A methionine at the very start of the target chain sits where the antibody's heavy chain (HC) and light chain (LC) meet, in contact with both. The target is a bacterial DUF2442 domain-containing protein, and the binder is an antibody Fv. Every structure and binding outcome here comes from prediction, and nothing has been measured.

Target sequence: MATATFEVKTYEIKIARELNASSDGTKLKFPAYILCRGEGYHVVVYVLDDTSPVPANTFIPERKRGTIFVPRWQFEWFVDLLRNETPVYCYLNNDAPNWNALYTGQEPVGEHEL

Starting design: VH: QVQLVQSGAEVKKPGSSVKVSCKASGGKLHDYSDSWVRQAPGQGLEYLGWIVPVLGFIKYNEKFKGRVTITADKSTSTAYMELSSLRSEDTAVYYCARSSVKTEDDGGLDYWGQGTMVTVSS VL: DVVMTQSPLSLPVTLGQPASISCRSSQSLVSEYGTTYLYWFQQRPGQSPRRLIYKVSNRASGVPDRFSGSGSGTDFTLKISRVEAEDVGVYYCMQNRKLIPTFGQGTKLEIK

In silico complex, binder last:
Amino acid sequence: MATATFEVKTYEIKIARELNASSDGTKLKFPAYILCRGEGYHVVVYVLDDTSPVPANTFIPERKRGTIFVPRWQFEWFVDLLRNETPVYCYLNNDAPNWNALYTGQEPVGEHEL
Amino acid sequence: QVQLVQSGAEVKKPGSSVKVSCKASGGKLHDYSDSWVRQAPGQGLEYLGWIVPVLGFIKYNEKFKGRVTITADKSTSTAYMELSSLRSEDTAVYYCARSSVKTEDDGGLDYWGQGTMVTVSS
Amino acid sequence: DVVMTQSPLSLPVTLGQPASISCRSSQSLVSEYGTTYLYWFQQRPGQSPRRLIYKVSNRASGVPDRFSGSGSGTDFTLKISRVEAEDVGVYYCMQNRKLIPTFGQGTKLEIK
């Protein structure tokens, strides 16, 4: 088991009627993705439509690469987090990849300048 | 530099419960996972489980599932391990240990508490 | 379920002489991308464990270079090139290939 946590430094959003990619040998069709990068790592958040089977998340520590597969209704949650919060972190786990997540640090309410 | 300080030794009767605390200082909360490992007298090391405090993810050793509860209080940087239905075989030193979850961390146990002796006797 | 087996369980050594400890796993510790999740710990008398070696052969910070790790797959070795008095204690191998790590039985190193 290996884990990684990195601060997201940049992100990219792509939206189309149909996007195509390969994720670890699997060919995927999907309407949107978010690519998050930082500290030499990246994670791709694949946004799936309601009719797609949900692939398993991955983390390949040797390639510093992770995936998170989410339903369409979570897309705005990830975009909102990235647009409105800093710092944003990513947690990745190769043996429990369903734990892969974006998150913020713990900040006391009223001590943080928004 | 992380320091882990555990609660003091406890003497318990069979069938009761014990809750051991582990307070951390130094480091950022998201940089660590908290692990619990025990050592019976004259014996080796045995994993109980671990938690990622900022995300609340928990993994238990199946040997102890149903008897062990691992929690964390993020506001105080304190982890807890509670073991219920105690038996004499649970007499051991209980350690907390932290793995760094930093960028290139392999999940090793980098920091160890001083240990908490739990004695279960009738 | 990964069983870690150490040998010897007791290791008397003369000061300044080399020491070697074997560890064998019941399953391969290699990921599909080539990383091997095998670790070594030292526990001095009356102290908490201390990490010595991570991922087979990498020394942890502050660990003297007389400690070295080697091995592959299921068979691993910790070596101490010249044993010093401060090396007395119990040595454990650990696998972290699975979500719940498991330890070897320990090898007690003593100065004879």

Numbering runs sequentially along each chain, without an antibody scheme. Binder residues carry HC or LC, and the rest are the target's.

At the start, M1 is surrounded by HC W50, LC Y37, LC N96 and LC L99, with backbone hydrogen bonds to LC N96 and LC R97. Hydrophobic side chains of CDR-H2 cover an aromatic patch made of Y91, W99 and Y103, while CDR-L1 meets I60 and E62. Salt bridges join HC E104 to K64 and LC R97 to D95.

Carrying HC E104D + LC L99Q, the binder is predicted to bind worse than the starting design. Aspartate has less reach toward K64, and glutamine puts a polar amide where the CDR-L3 leucine lies against M1, D95 and A96. Either could matter, but the mutant has no reliable pose to show it.

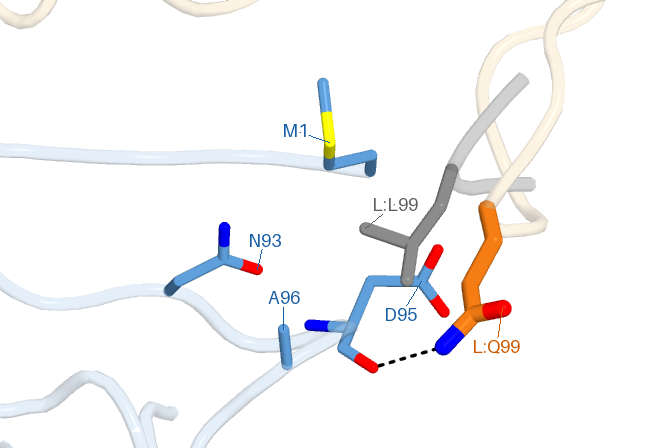
LC L99Q beside target M1, N93, D95 and A96, with the old side chain gray, the new one orange and target residues blue. Dashes in these pictures mark polar contacts in a single prediction; the text follows the consensus of the predictions, so the two can differ.

With LC S31N + LC Y33D, the binder is expected to hold the target far less firmly. In CDR-L1, the serine hydrogen-bonds to E62 and the tyrosine rests on I60 and E62. The new contacts are uncertain, though trading a ring for a negative charge beside a glutamate plausibly costs packing and adds repulsion.

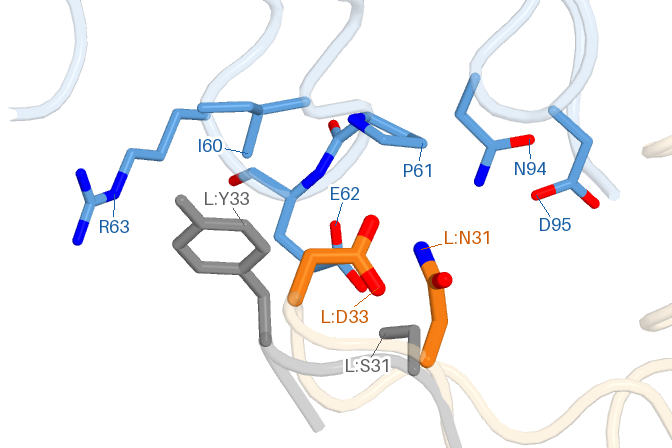
LC S31N + LC Y33D laid onto the earlier pose, near target I60, E62, N94 and D95.

In the predictions, HC V54W + LC L99E appears to compromise binding severely. The CDR-H2 valine fits against Y103, where tryptophan may be too bulky, and glutamate would replace the leucine's nonpolar contact with an acid next to D95. Both explanations are tentative, as the mutant cannot be placed with confidence.

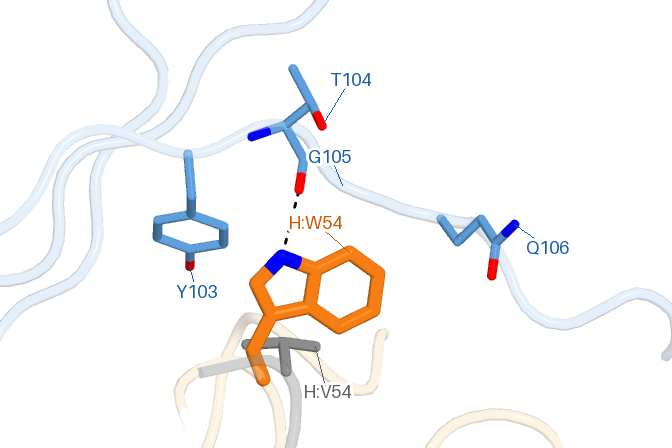
HC V54W with target Y103, T104, G105 and Q106.

For HC L55I + LC L99V, predicted binding to the target is lower. HC L55 lies on Y91 and Y103, and LC L99 helps enclose M1. Both replacements stay hydrophobic but branch closer to the backbone, so shape may matter at one or both sites. No dependable pose is available to check this.

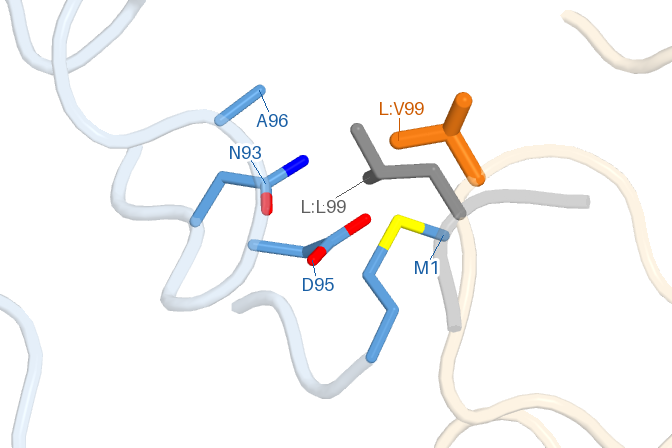
LC L99V with target M1, N93, D95 and A96.

Modelling HC F57M + LC Y33N against the target places it below the starting design. Each mutation removes an aromatic ring, one from against Y91 and W99, the other from against I60 and E62. Flexible methionine and small asparagine probably cover these surfaces less well, although their positions are unresolved.

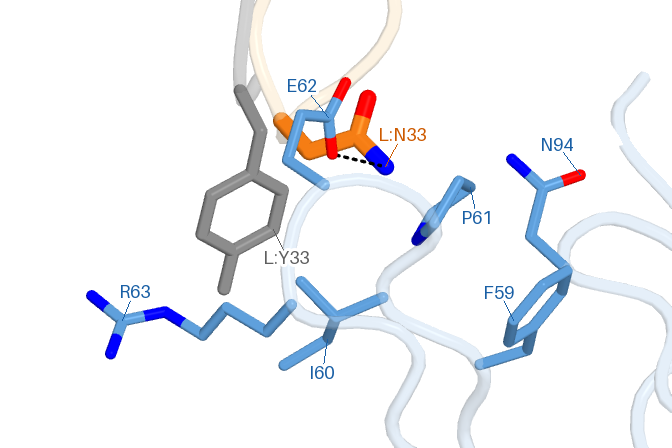
LC Y33N with target F59 through R63 and N94.

Carrying HC K102Y + LC K98N, the binder is predicted to bind far worse than the starting design. The CDR-H3 lysine only grazes T3, A4 and T5, and the CDR-L3 lysine only grazes M1 and D95. Such light contacts do not explain the drop, and the mutant gives no trustworthy pose.

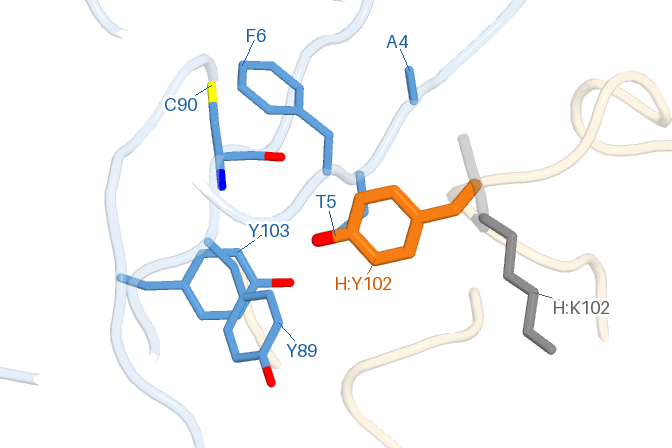
HC K102Y laid onto the earlier pose, near target A4, T5, F6 and Y89.

With HC D105Y + LC N96H, the binder is expected to hold the target more firmly. The CDR-H3 aspartate has no stable contact, and the tyrosine replacing it just brushes Y41. The histidine keeps the asparagine's packing and backbone pairing with M1 but gives up its additional hydrogen bond there, while LC Y37 gains one to N94. These modest changes single out neither mutation. Both are carried forward in the best design so far.

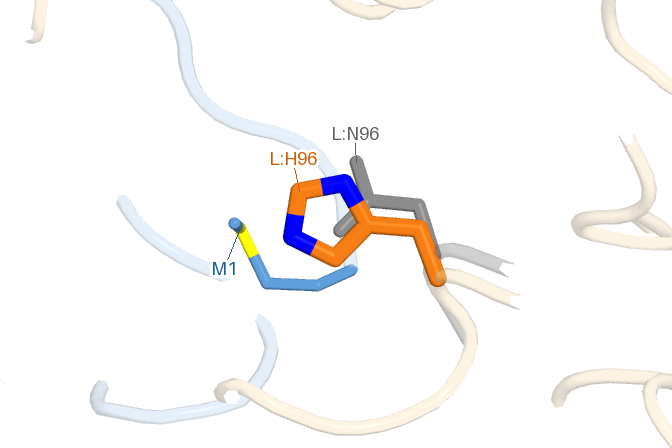
LC N96H beside target M1.

In the predictions, HC D31R + LC S31R appears to boost binding. In CDR-H1, an aspartate with no lasting contact becomes an arginine that forms a salt bridge with E39, hydrogen-bonds to the T5 backbone and lies against T5 and Y89. LC S31, by now only skimming E62, becomes an arginine that lies along N94 and D95, bonding to the backbone of the first and forming a salt bridge with the second.

The pose also shifts. HC T103 now pairs with the T5 backbone, hydrogen-bonds to E39 and contacts Y41, while LC R97 loses its salt bridge to D95. Matching the target's acids with long, positive side chains is a likely reason for the gain, and both arginines are kept.

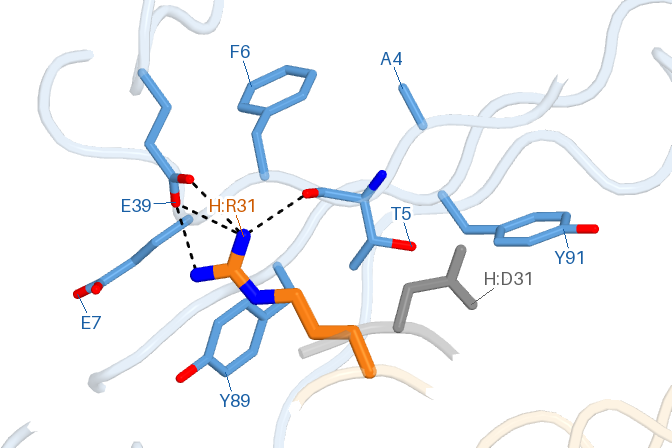
HC D31R with target T5, F6, E7, E39 and Y89.

For HC S33Y + HC T103V, predicted binding is about steady. The tyrosine reaches M1, T3 and Y91 and hydrogen-bonds to T3, where serine makes no stable contact. Valine keeps the T5 backbone pairing and exchanges the hydrogen bond to E39 for packing. LC R97 regains its salt bridge, but losses may offset the gains: its backbone bond to M1 goes, as do the LC L99 backbone bond to D95 and the LC R31 packing there. The pair is not adopted.

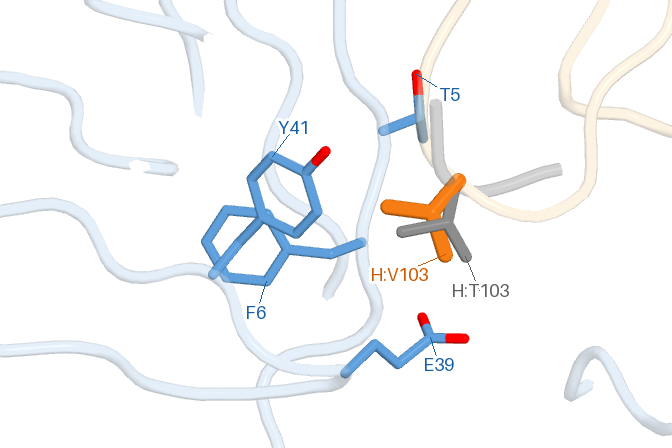
HC T103V with target T5, F6, E39 and Y41.

Modelling HC F57S + LC Y33V places it far below the best design so far. Serine offers little to Y91 and W99, and valine, though hydrophobic, is probably too short to span I60 and E62 as tyrosine does. Lost aromatic packing is a reasonable inference, but no convincing pose supports it.

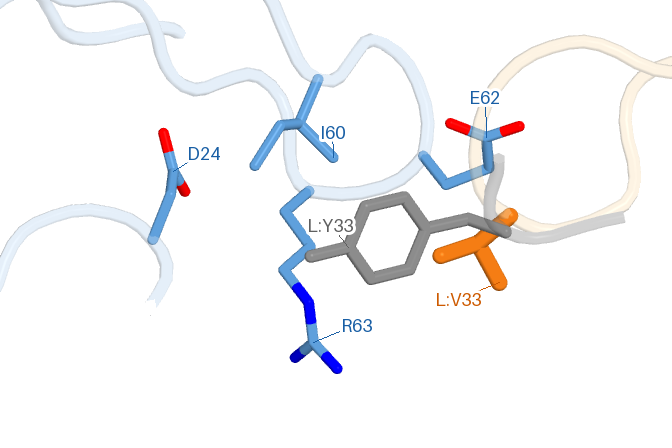
LC Y33V laid onto the earlier pose, near target D24, I60, E62 and R63.

Carrying HC I58W + LC Y33N, the binder is predicted to bind far worse than the best design so far. HC position 58 hardly meets W99 with either side chain. The asparagine contacts and hydrogen-bonds to E62 but leaves I60 uncovered. HC H30 also loses its packing with Y89, LC R31 loses its packing with D95, and LC R97 swaps its M1 backbone bond for the D95 salt bridge. A polar bond seems a poor substitute for the ring, although the tryptophan may contribute too.

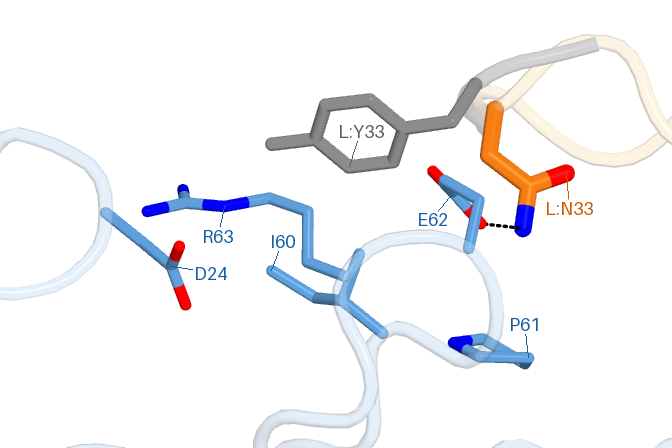
LC Y33N with target D24 and I60 through R63.

With HC R31D + HC Y105D, the binder is expected to hold the target less firmly. Both positions return to their starting residues. In the current pose, HC Y105 lies against M1 and T3 and pairs with the T3 backbone, while HC R31 engages T5, E39 and Y89. Neither aspartate keeps a stable contact, which suggests that at least one of the two larger residues contributes.

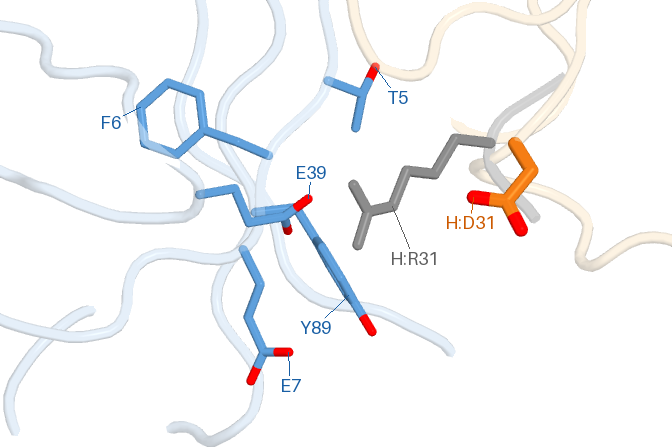
HC R31D with target T5, F6, E7, E39 and Y89.

In the predictions, HC R31E + LC Y37F appears to compromise binding severely. Glutamate reverses the charge facing E39, likely turning attraction into repulsion. Phenylalanine retains the ring that meets M1 and A2 but lacks the hydroxyl. The mutant's placement is uncertain, and the two effects cannot be separated.

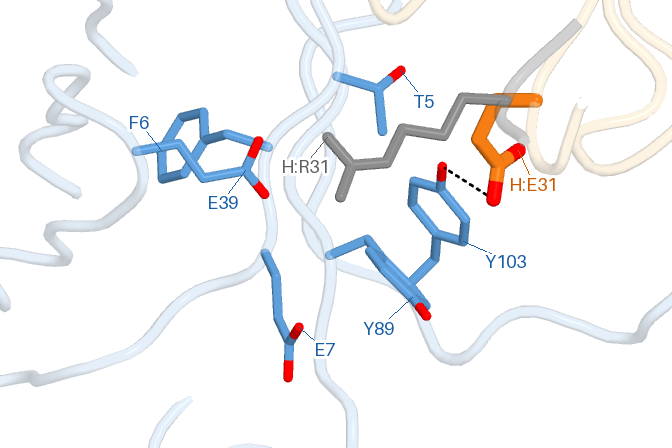
HC R31E with target T5, E7, E39, Y89 and Y103.

For HC T103V + LC R31Y, predicted binding is lower. Valine again keeps the T5 backbone bond and sits against E39 and Y41. Tyrosine preserves the arginine's contacts with N94 but loses those with D95, including the salt bridge. LC R97 picks up a bridge to D95, and HC H30 comes away from Y89. The missing charge at LC position 31 is a plausible cause.

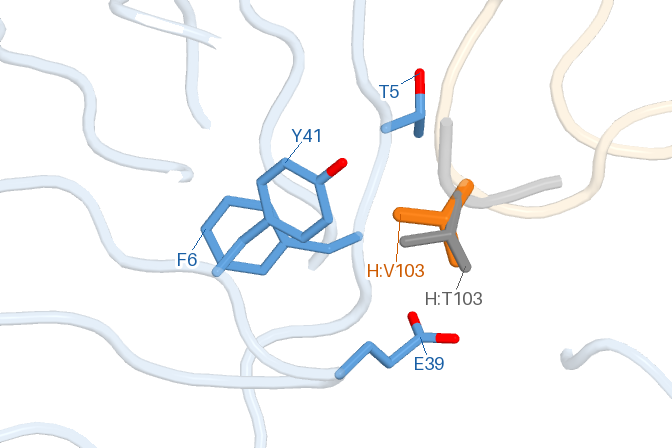
HC T103V beside target T5, F6, E39 and Y41.

Modelling HC V101N + HC T103V places it above the best design so far. HC V101, paired with the T5 backbone at the start, has no stable contact by this stage, and asparagine only brushes V109. HC V103 gives up the threonine's hydrogen bond to E39, keeps the T5 pairing and nestles against F6, E39 and Y41. A nonpolar side chain may suit these rings, but the same valine also occurs in a level mutant and a poorer one, so its partner mutation seems to matter. Both mutations are carried forward.

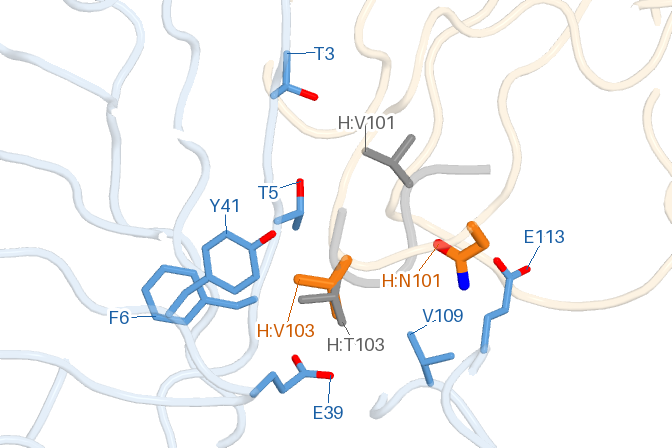
HC V101N + HC T103V with target T5, F6, E39, Y41 and V109.

Carrying HC Y105D + LC R31D, the binder is predicted to bind far worse than the best design so far. HC D105 retains the backbone bond to T3 but loses the ring's packing with M1 and T3. LC D31 loses the hold on N94 and D95 and sits near the like charge of E62. Also gone are the HC H30 hydrogen bond to Y103, the LC Y33 contact with R63 and the LC T35 backbone bond to E62. Repulsion and lost packing probably combine.

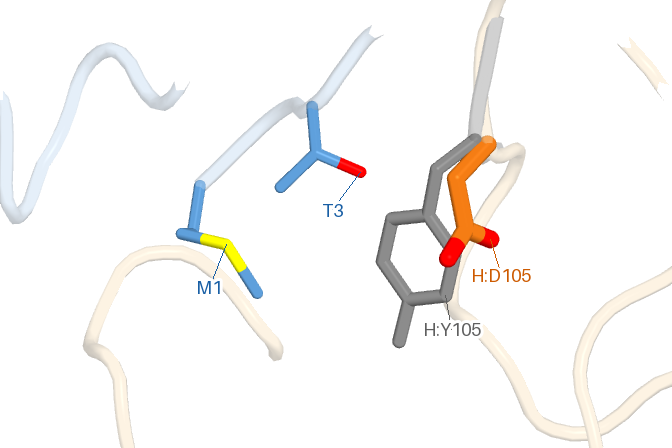
HC Y105D with target M1 and T3.

With HC V103W + LC T35H, the binder is expected to hold the target far less firmly. Tryptophan may overfill the valine's place among F6, E39 and Y41, and histidine may be unable to reproduce the threonine's backbone and side-chain hydrogen bonds to E62. The prediction settles on no clear pose, so either could be responsible.

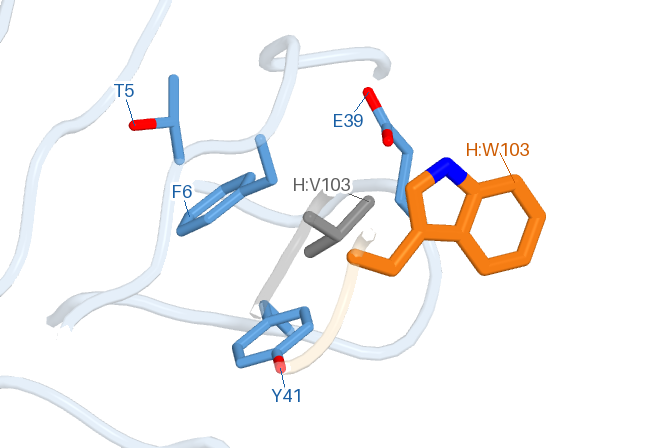
HC V103W with target T5, F6, E39 and Y41.

The best design overall carries HC D31R + HC V101N + HC T103V + HC D105Y + LC S31R + LC N96H. It is predicted to bind far better than the starting design, and its interface is modelled with moderate confidence.

Final design: VH: QVQLVQSGAEVKKPGSSVKVSCKASGGKLHRYSDSWVRQAPGQGLEYLGWIVPVLGFIKYNEKFKGRVTITADKSTSTAYMELSSLRSEDTAVYYCARSSNKVEYDGGLDYWGQGTMVTVSS VL: DVVMTQSPLSLPVTLGQPASISCRSSQSLVREYGTTYLYWFQQRPGQSPRRLIYKVSNRASGVPDRFSGSGSGTDFTLKISRVEAEDVGVYYCMQHRKLIPTFGQGTKLEIK

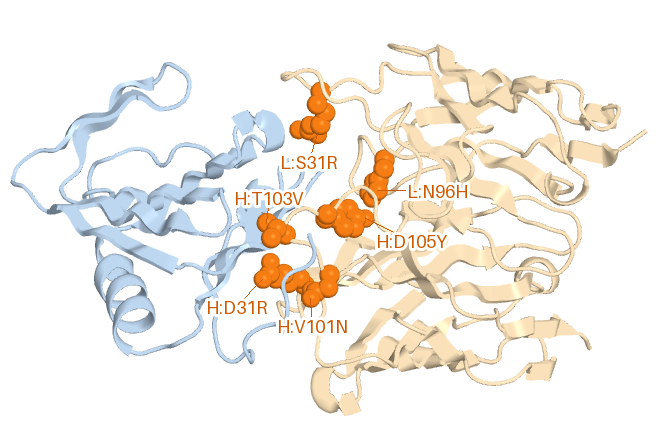
The whole final complex, with the target pale blue, the binder pale orange and side chains that differ from the start as orange spheres.

The predictions favor a binder that encloses M1 and follows the adjoining strand. HC W50, HC Y105, LC Y37, LC H96 and LC L99 surround the methionine with rings and a leucine. CDR-H3 pairs its backbone with T3 and T5 through an aromatic HC Y105 and a compact HC V103. Arginines at HC position 31 and LC position 31 meet the acids E39 and D95, respectively. The aromatic patch of Y91, W99 and Y103 takes the hydrophobic HC V52, HC V54, HC L55 and HC F57, while the region around I60 and E62 takes the ring of LC Y33 and the small hydrogen-bonding LC T35.

Because the mutations come in pairs, preferences at single positions remain inferences. The predictions disfavor acidic side chains facing E39, E62 or D95, loss of the rings at HC F57 and LC Y33, replacement of LC L99, and tryptophan in the places filled by HC V54 and HC V103.